Interviewer: The target is a nucleotidyl transferase domain-containing protein.

Its sequence: MVRLQHAIIMAAGRGMRMMPLTQVVPKPMAPYQDTTLIADGIKKIRKSIPHIYITVGYKGPKLAAHVIDYGVAGVFNTSGRGNAWWIYNTLLKYLDEPLIVLTCDNVVSLDINELEREYEYFDQPACMLVPVKPVPGLDGDYIRHDRNLVLELSREKPTDSYCSGIQIINPNKINRITRATEDFYHLWNELIEKKEVYASRIFPKQWFAVDTIEQLSILNGESVA

The starting minibinder: MDYKELAKQVQVSSFIDFEIKKKLFNKAADEIGQDPNDILRRLKEYFESEGLDLPFEFFRADR

The predicted pose of the binder on its target:
């Protein structure tokens, strides 16, 4: 039985749509309920996954100091690097176990046990994307697949499946079968050619975008002026 | 194998859980095909020659 014991939260981005808040704190430290977006995310995933890693970049020292209080297993500085750089350039490249990749761009609710069964069902591919249904007005990558084997990711060719920013990967397997790259776009294209990307049949139970202060205020139950 | 690449990977990988760091370093040593203590010694020499901090004292293979 496959077990998801490792998670990484990618938190290195600038969060430009949350200006001017992000002049003071990085987006993952934006207030959410009685804590921060990232702290809430760590607490939720910790219920199922014991080893949590954080990538930091924009205002990295402030974010690192914050997340250390929440029992994370590691903090990796990815300043000036692409979003997949850490897969090839940190000791995580030697992790030969499933790793769930998350972001702070959405507030999510996941059934980790179902995702474990999905990853096992597809015979532990290098990458399993966790899709959502497209939301009008959101830009992102549509997933085209045949019986869940991913054939193409496209911003221009709509399908009924959309990238959520959530995926399960095996970093060591990726390193054995791909050339090093800095961006998931290039990594995914290489893995798609190798038939190593599947789309989960299980979607998040909740998936809400947090790109703007207005969206965050709605999630906090605040009146939008 | 270029020990400079492994040194960079170790330098950027700020683990708080040292048991996980040790596990992954030992996996790296296995992939290189060398004893972890030999690799650790070479990395220590590299960091000293570059004037860098020595992050590896926790990677010595305790038996």
């Amino acid at each position: 039985m496959v077990r998801l014991q490792h998670a990484i939260i990618m938190a290195a981005g600038r969060g430009m749509r949350m200006m001017p808040l992000t002049q003071v704190v990085p987006k993952p430290m934006a207030p959410y309920q009685d804590t921060t977006l990232i702290a809430d995310g760590i607490k939720k995933i910790r219920k199922s996954i014991p080893h949590i890693y954080i990538t930091v970049g924009y205002k990295g020292p402030k974010l690192a100091a914050h997340v250390i209080d929440y029992g994370v297993a590691g903090v990796f500085n990815t300043s000036g690097r692409g979003n997949a750089w850490w897969i090839y350039n940190t000791l995580l490249k030697y992790l030969d176990e499933p790793l769930i990749v998350l972001t702070c761009d959405n507030v999510v609710s996941l059934d980790i046990n179902e995702l474990e069964r999905e990853y096992e069902y597809f015979d532990q591919p290098a990458c399993m994307l966790v899709p959502v249904k497209p939301v009008p007005g959101l830009d992102g990558d549509y997933i085209r697949h045949d019986r869940n084997l991913v054939l193409e990711l496209s911003r221009e060719k709509p399908t009924d499946s959309y990238c959520s920013g959530i995926q399960i990967i095996n970093p060591n397997k990726i390193n054995r079968i791909t050339r090093a790259t800095e961006d998931f776009y290039h990594l995914w294209n290489e893995l798609i050619e190798k038939k190593e990307v599947y789309a989960s049949r299980i979607f998040p139970k909740q998936w809400f975008a947090v790109d703007t202060i207005e969206q965050l205020s709605i999630l906090n139950g605040e009146s939008v002026a | 194998m270029d020990y400079k690449e492994l040194a960079k990977q170790v330098q950027v990988s700020s683990f708080i859980d040292f048991e996980i760091k040790k596990k992954l370093f030992n996996k790296a040593a296995d992939e290189i095909g060398q004893d972890p203590n030999d690799i650790l010694r070479r990395l220590k020499e590299y960091f000293e020659s570059e004037g860098l901090d020595l992050p590896f004292e926790f990677f010595r293979a305790d038996r």

Designer: Every structure and effect described here comes from prediction rather than measurement.

Interviewer: What does E31F do in the binder's second helix?

Designer: It is predicted to diminish binding sharply. Glu31 lies against target Tyr94 and hydrogen-bonds to target Asn172, a bond phenylalanine's side chain cannot make. That may contribute, but the variant cannot be placed reliably on the target.

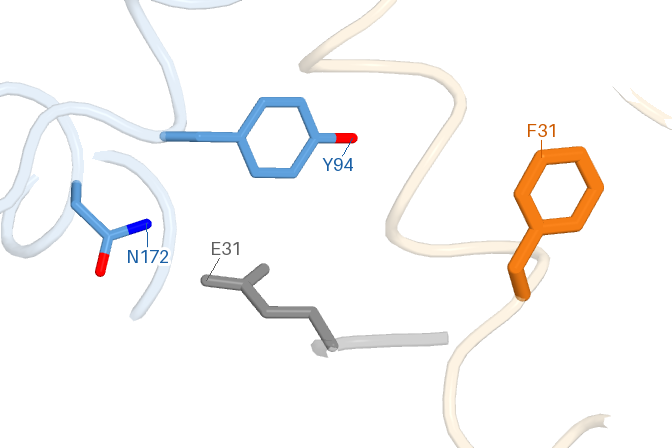
E31F overlaid on the reference pose, with the old side chain gray, the new one orange, and target Tyr94 and Asn172 blue. Here and below, any dashes link polar atoms that lie close in one sampled model; the discussion ignores those that don't recur across predictions.

Interviewer: And L24P, in the same helix?

Designer: This variant is expected to be a far weaker binder. Leu24 rests in a hydrophobic patch formed by target Leu91, Leu92, Tyr94 and Leu95. Proline probably covers it poorly and distorts the helix, though no dependable bound structure emerges.

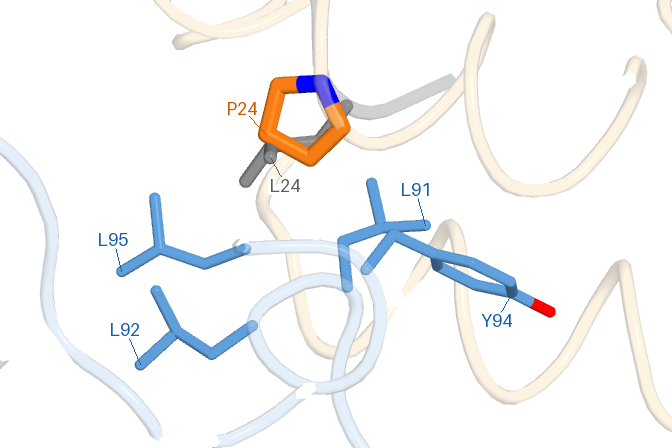
L24P overlaid on the reference pose, beside target Leu91, Leu92, Tyr94 and Leu95.

Interviewer: What about L24G?

Designer: It too is predicted to diminish binding greatly. The pose is uncertain, but glycine offers that patch no side chain and tends to loosen helices. The starting design remains our reference for comparison.

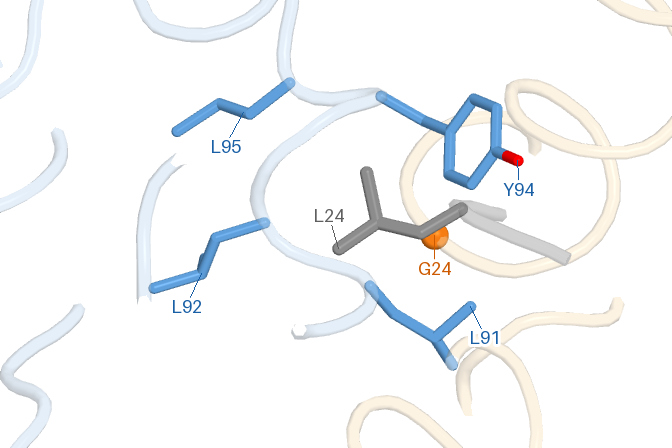
L24G overlaid on the reference pose, beside target Leu91, Leu92, Tyr94 and Leu95.

Interviewer: How does S14I fare, on the binder's strand?

Designer: It is predicted to boost binding greatly, and this variant becomes the reference. Ser14 makes only a backbone hydrogen bond with target Val75. Ile14 keeps it while nestling against target Ala64, Val75 and Asn77, and binder Val12 gains a backbone bond to that asparagine. Isoleucine's nonpolar surface and preference for strands likely outweigh the losses nearby, including binder Ser13's hydrogen bond to target Leu91.

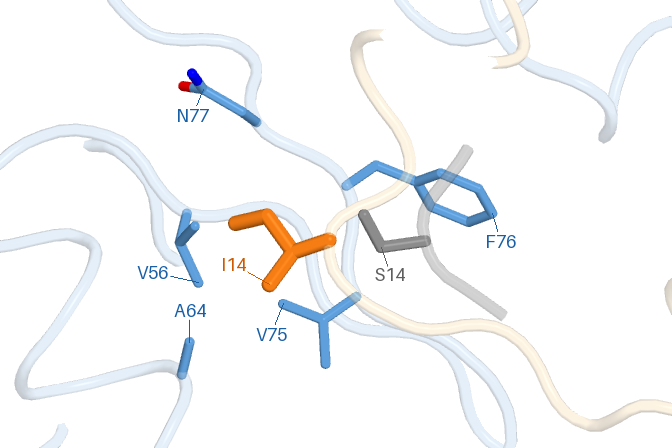
S14I among target Val56, Ala64, Val75, Phe76 and Asn77.

Interviewer: Next door, in the loop, what does S13W do?

Designer: Predicted binding is about the same, so Ser13 stays. Serine touches only target Phe76, while tryptophan also reaches target Tyr53, Gly74, Leu91 and Leu92. However, binder Ile14 loses target Asn77 and binder Leu24 loses target Tyr94, so the big ring may merely trade one set of contacts for another.

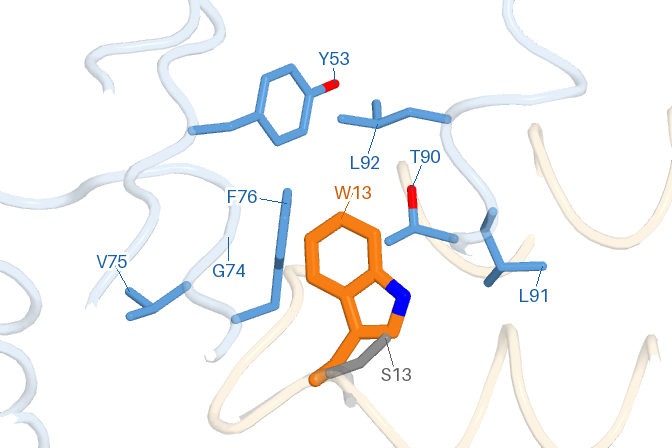
S13W with target Tyr53, Gly74, Phe76, Leu91 and Leu92.

Interviewer: And A28L, in the second helix?

Designer: This variant is expected to be a stronger binder and becomes the reference, carrying S14I with it. Both alanine and leucine touch target Tyr94, but leucine plausibly covers the ring better. Binder Phe25 also comes to meet target Leu91, and binder Lys27 meets target Asp96, although binder Glu31 leaves the tyrosine.

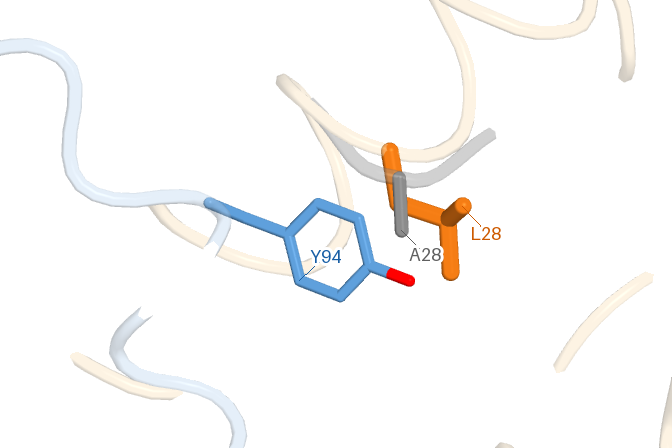
A28L beside target Tyr94.

Interviewer: What happens with F15S, on the strand?

Designer: Binding is predicted to hold steady, and the reference keeps Phe15. Its ring gives way to a small polar group, dropping packing against target Ala73 and Val75. Contact with target Ile68 and the backbone bond to target Val75 survive, and the ring appears dispensable.

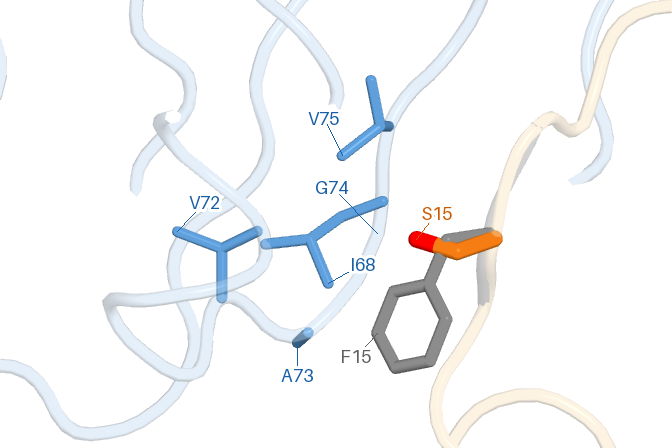
F15S with target Ile68, Ala73 and Val75.

Interviewer: And N37D, in the third helix?

Designer: It is expected to be neither a stronger nor a weaker binder, and is not carried forward. Neither residue touches the target consistently, which probably explains why the added charge matters little.

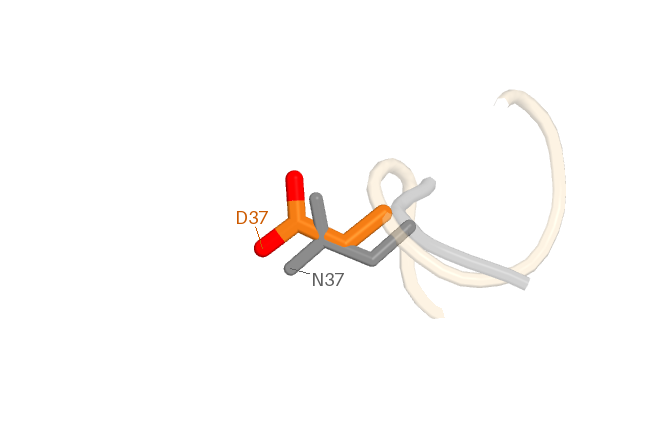
N37D, with no target residue close enough to show.

Interviewer: How about D17F, in the loop after the strand?

Designer: That change is predicted to diminish binding severely. Phenylalanine retains aspartate's contact and backbone hydrogen bond with target Ala73, so the local contacts don't explain it. Farther away, binder Gln9 and Phe25 both lose touch with target Leu91.

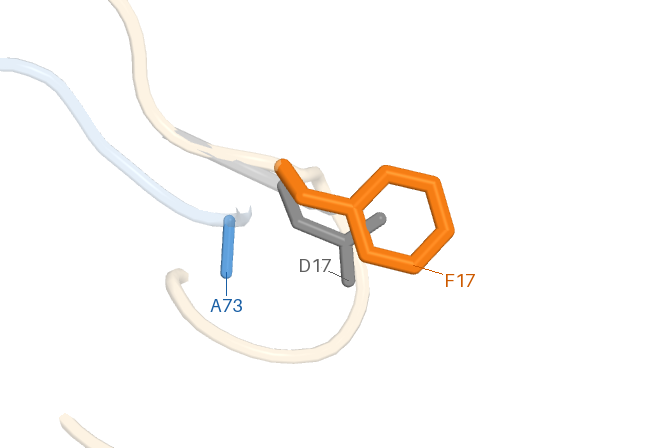
D17F beside target Ala73.

Interviewer: Back in the second helix, what does L24Y do?

Designer: A much weaker binder is expected. In the reference, Leu24 touches target Leu91, Tyr94 and Leu95. Tyrosine keeps both leucines, gives up target Tyr94, and reaches target Leu92 and Tyr53, hydrogen-bonding to the latter. Binder Gln9 and Phe25 again lose target Leu91. Burying a hydroxyl in this greasy patch may cost more than the new bond repays.

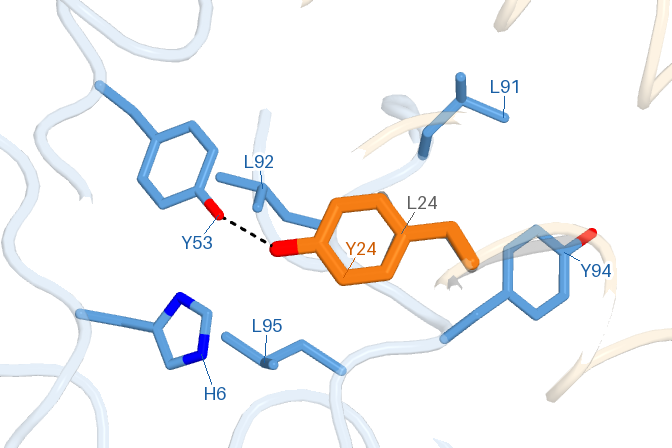
L24Y among target Tyr53, Leu91, Leu92, Tyr94 and Leu95.

Interviewer: And D17P?

Designer: Proline there is predicted to diminish binding steeply. It still touches target Ala73, but the backbone hydrogen bond disappears, consistent with proline's missing amide hydrogen. Since D17F keeps that bond and also suffers, the shared cause may be losing aspartate itself, which often stabilizes turns.

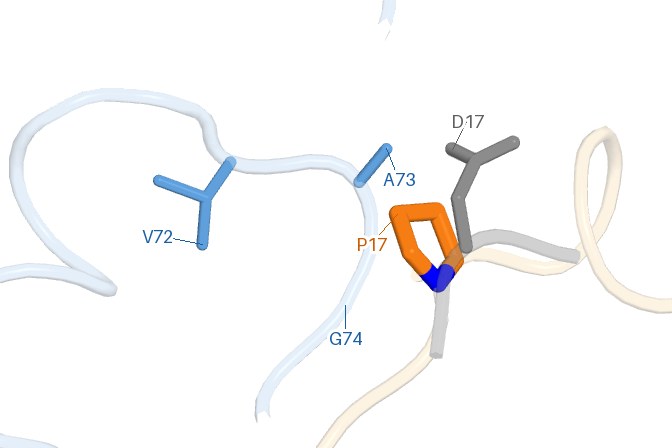
D17P with target Val72, Ala73 and Gly74.

Interviewer: What comes of I14K, on the strand?

Designer: The variant is expected to be a far weaker binder. Its placement on the target is unreliable, but a flexible, charged lysine presumably suits the surface at target Ala64, Val75 and Asn77 much less than isoleucine does.

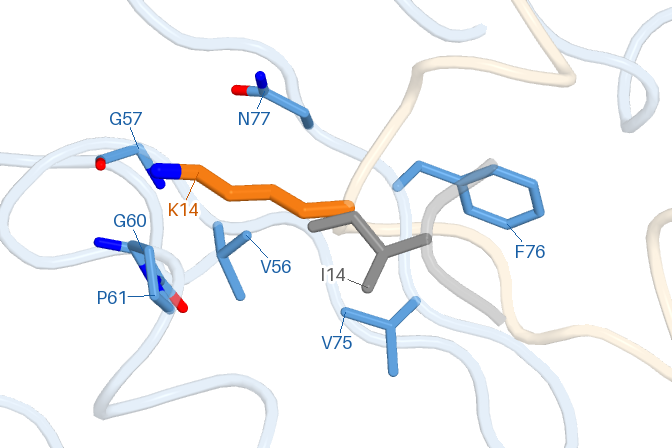
I14K overlaid on the reference pose, near target Val56, Val75, Phe76 and Asn77.

Interviewer: What does E31F do with Ile14 and Leu28 in the binder?

Designer: It is still predicted to diminish binding, though less drastically. Phe31 touches target Asn172 without glutamate's hydrogen bond, while target Tyr94 loses binder Lys27 and gains binder Leu6. Both results suggest that a polar partner for the asparagine is useful.

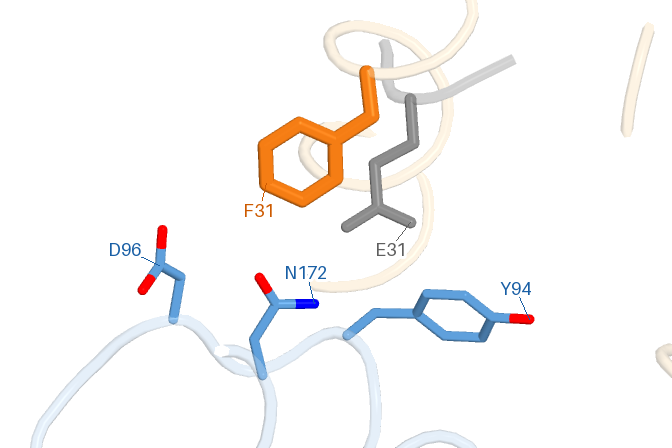
E31F with target Tyr94, Asp96 and Asn172.

Interviewer: And F15V?

Designer: Predicted binding is essentially unchanged, and the reference stands. Val15 meets target Phe76 in place of Ile68, Ala73 and Val75, and loses its backbone bond. Binder Ile14 slips from target Ala64 and Asn77, while binder Ser13 regains its bond to target Leu91. The strand seems able to settle into another, comparable arrangement.

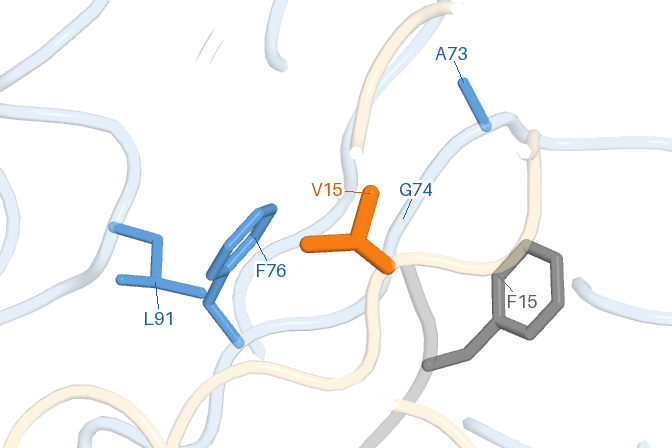
F15V with the reference binder overlaid on the new pose, near target Ala73, Gly74, Phe76 and Leu91.

Interviewer: How does L24M compare?

Designer: It is expected to bind about as well as the reference, which keeps Leu24. Methionine meets the same target residues, Leu91, Tyr94 and Leu95, probably because it is similarly sized and nonpolar.

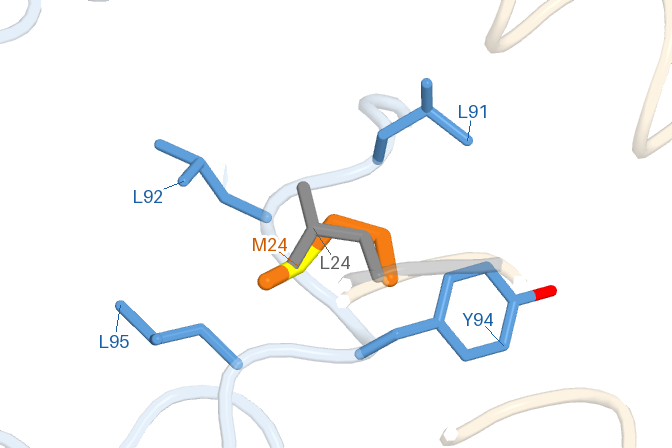
L24M among target Leu91, Leu92, Tyr94 and Leu95.

Interviewer: And L24F?

Designer: This is predicted neither to boost nor to diminish binding appreciably, so leucine stays. Phenylalanine keeps leucine's contacts and adds target Tyr53 and Leu92. A ring evidently fits, which points to the hydroxyl as the likely trouble in L24Y.

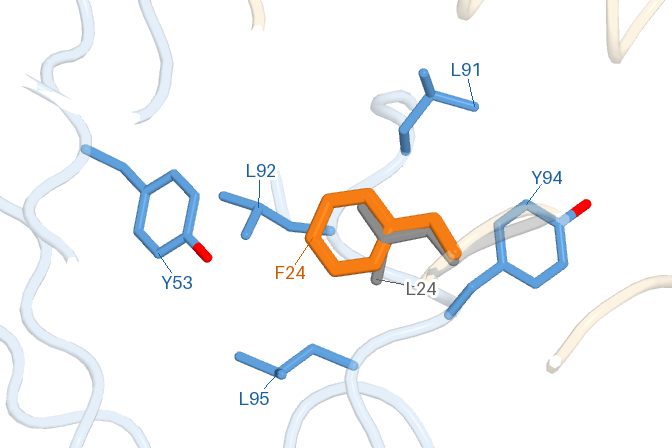
L24F among target Tyr53, Leu91, Leu92, Tyr94 and Leu95.

Interviewer: What about Q9D, in the first helix?

Designer: The expectation is a weaker binder. Gln9 lies along target Asn89, Thr90 and Leu91. The shorter aspartate loses the leucine but forms a salt bridge with target Lys93. Meanwhile, binder Ile14 no longer nestles against target Ala64, Val75 or Asn77. That rearrangement may outweigh the new charge pair.

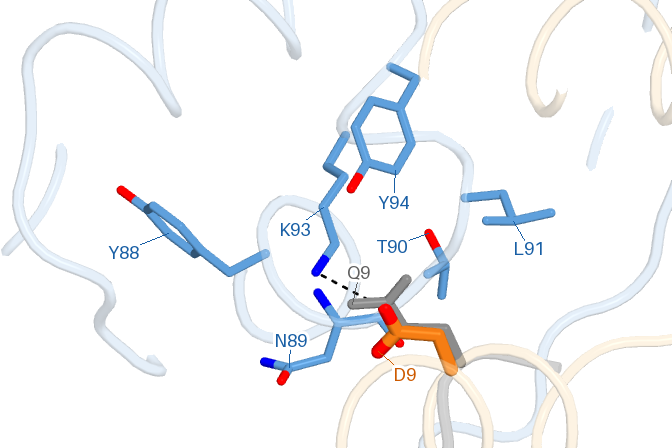
Q9D with target Asn89, Thr90, Leu91 and Lys93.

Interviewer: And K27S, in the second helix?

Designer: No real shift in binding is predicted, and Lys27 stays. Lysine touches target Tyr94 and forms a salt bridge with target Asp96, but sits near the like charge of target Arg176. Serine sheds both attraction and repulsion, keeps the tyrosine contact and hydrogen-bonds to its backbone. These effects may cancel.

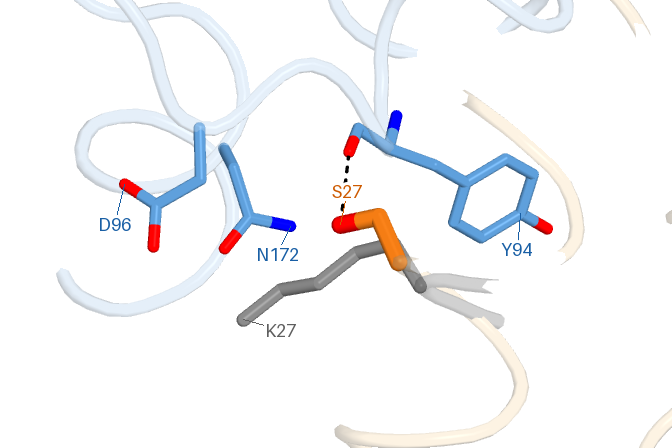
K27S with target Tyr94, Asp96 and Asn172.

Interviewer: Which variant ranks best overall?

Designer: S14I+A28L, which is expected to be a far stronger binder than the start and has a confidently predicted interface.

Its sequence: MDYKELAKQVQVSIFIDFEIKKKLFNKLADEIGQDPNDILRRLKEYFESEGLDLPFEFFRADR

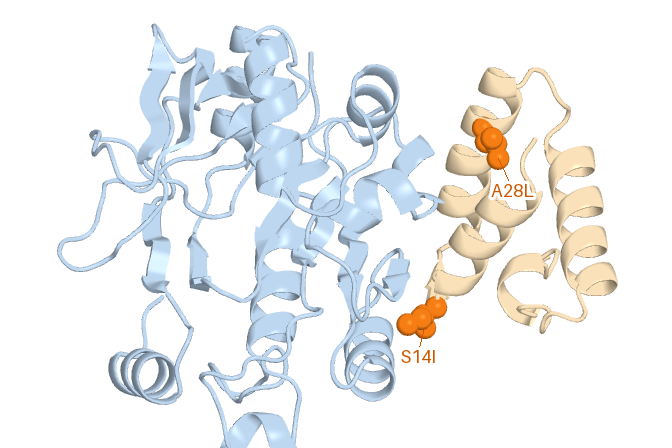
The whole complex, with the target pale blue, the binder pale orange and the S14I+A28L side chains as orange spheres.

Interviewer: So what does this target want from a binder?

Designer: The predictions favor a strand and flanking residues whose backbone pairs with target Ala73, Val75 and Asn77, plus a helix covering target Leu91, Tyr94 and Leu95.

Along the binder's strand, they favor branched, hydrophobic isoleucine at 14, with aspartate at 17 just beyond. On its second helix, they favor a sizeable nonpolar residue at 24 (leucine, methionine or phenylalanine), leucine over alanine at 28, and hydrogen-bonding glutamate at 31. On the first, glutamine is preferred to aspartate at 9. Binder positions 13, 15, 27 and 37 tolerate the changes tried.

They argue against serine or lysine at 14, phenylalanine or proline at 17, glycine, proline or tyrosine at 24, and phenylalanine at 31. An extra contact, hydrogen bond or salt bridge does not by itself boost predicted binding, so weigh each against what it displaces.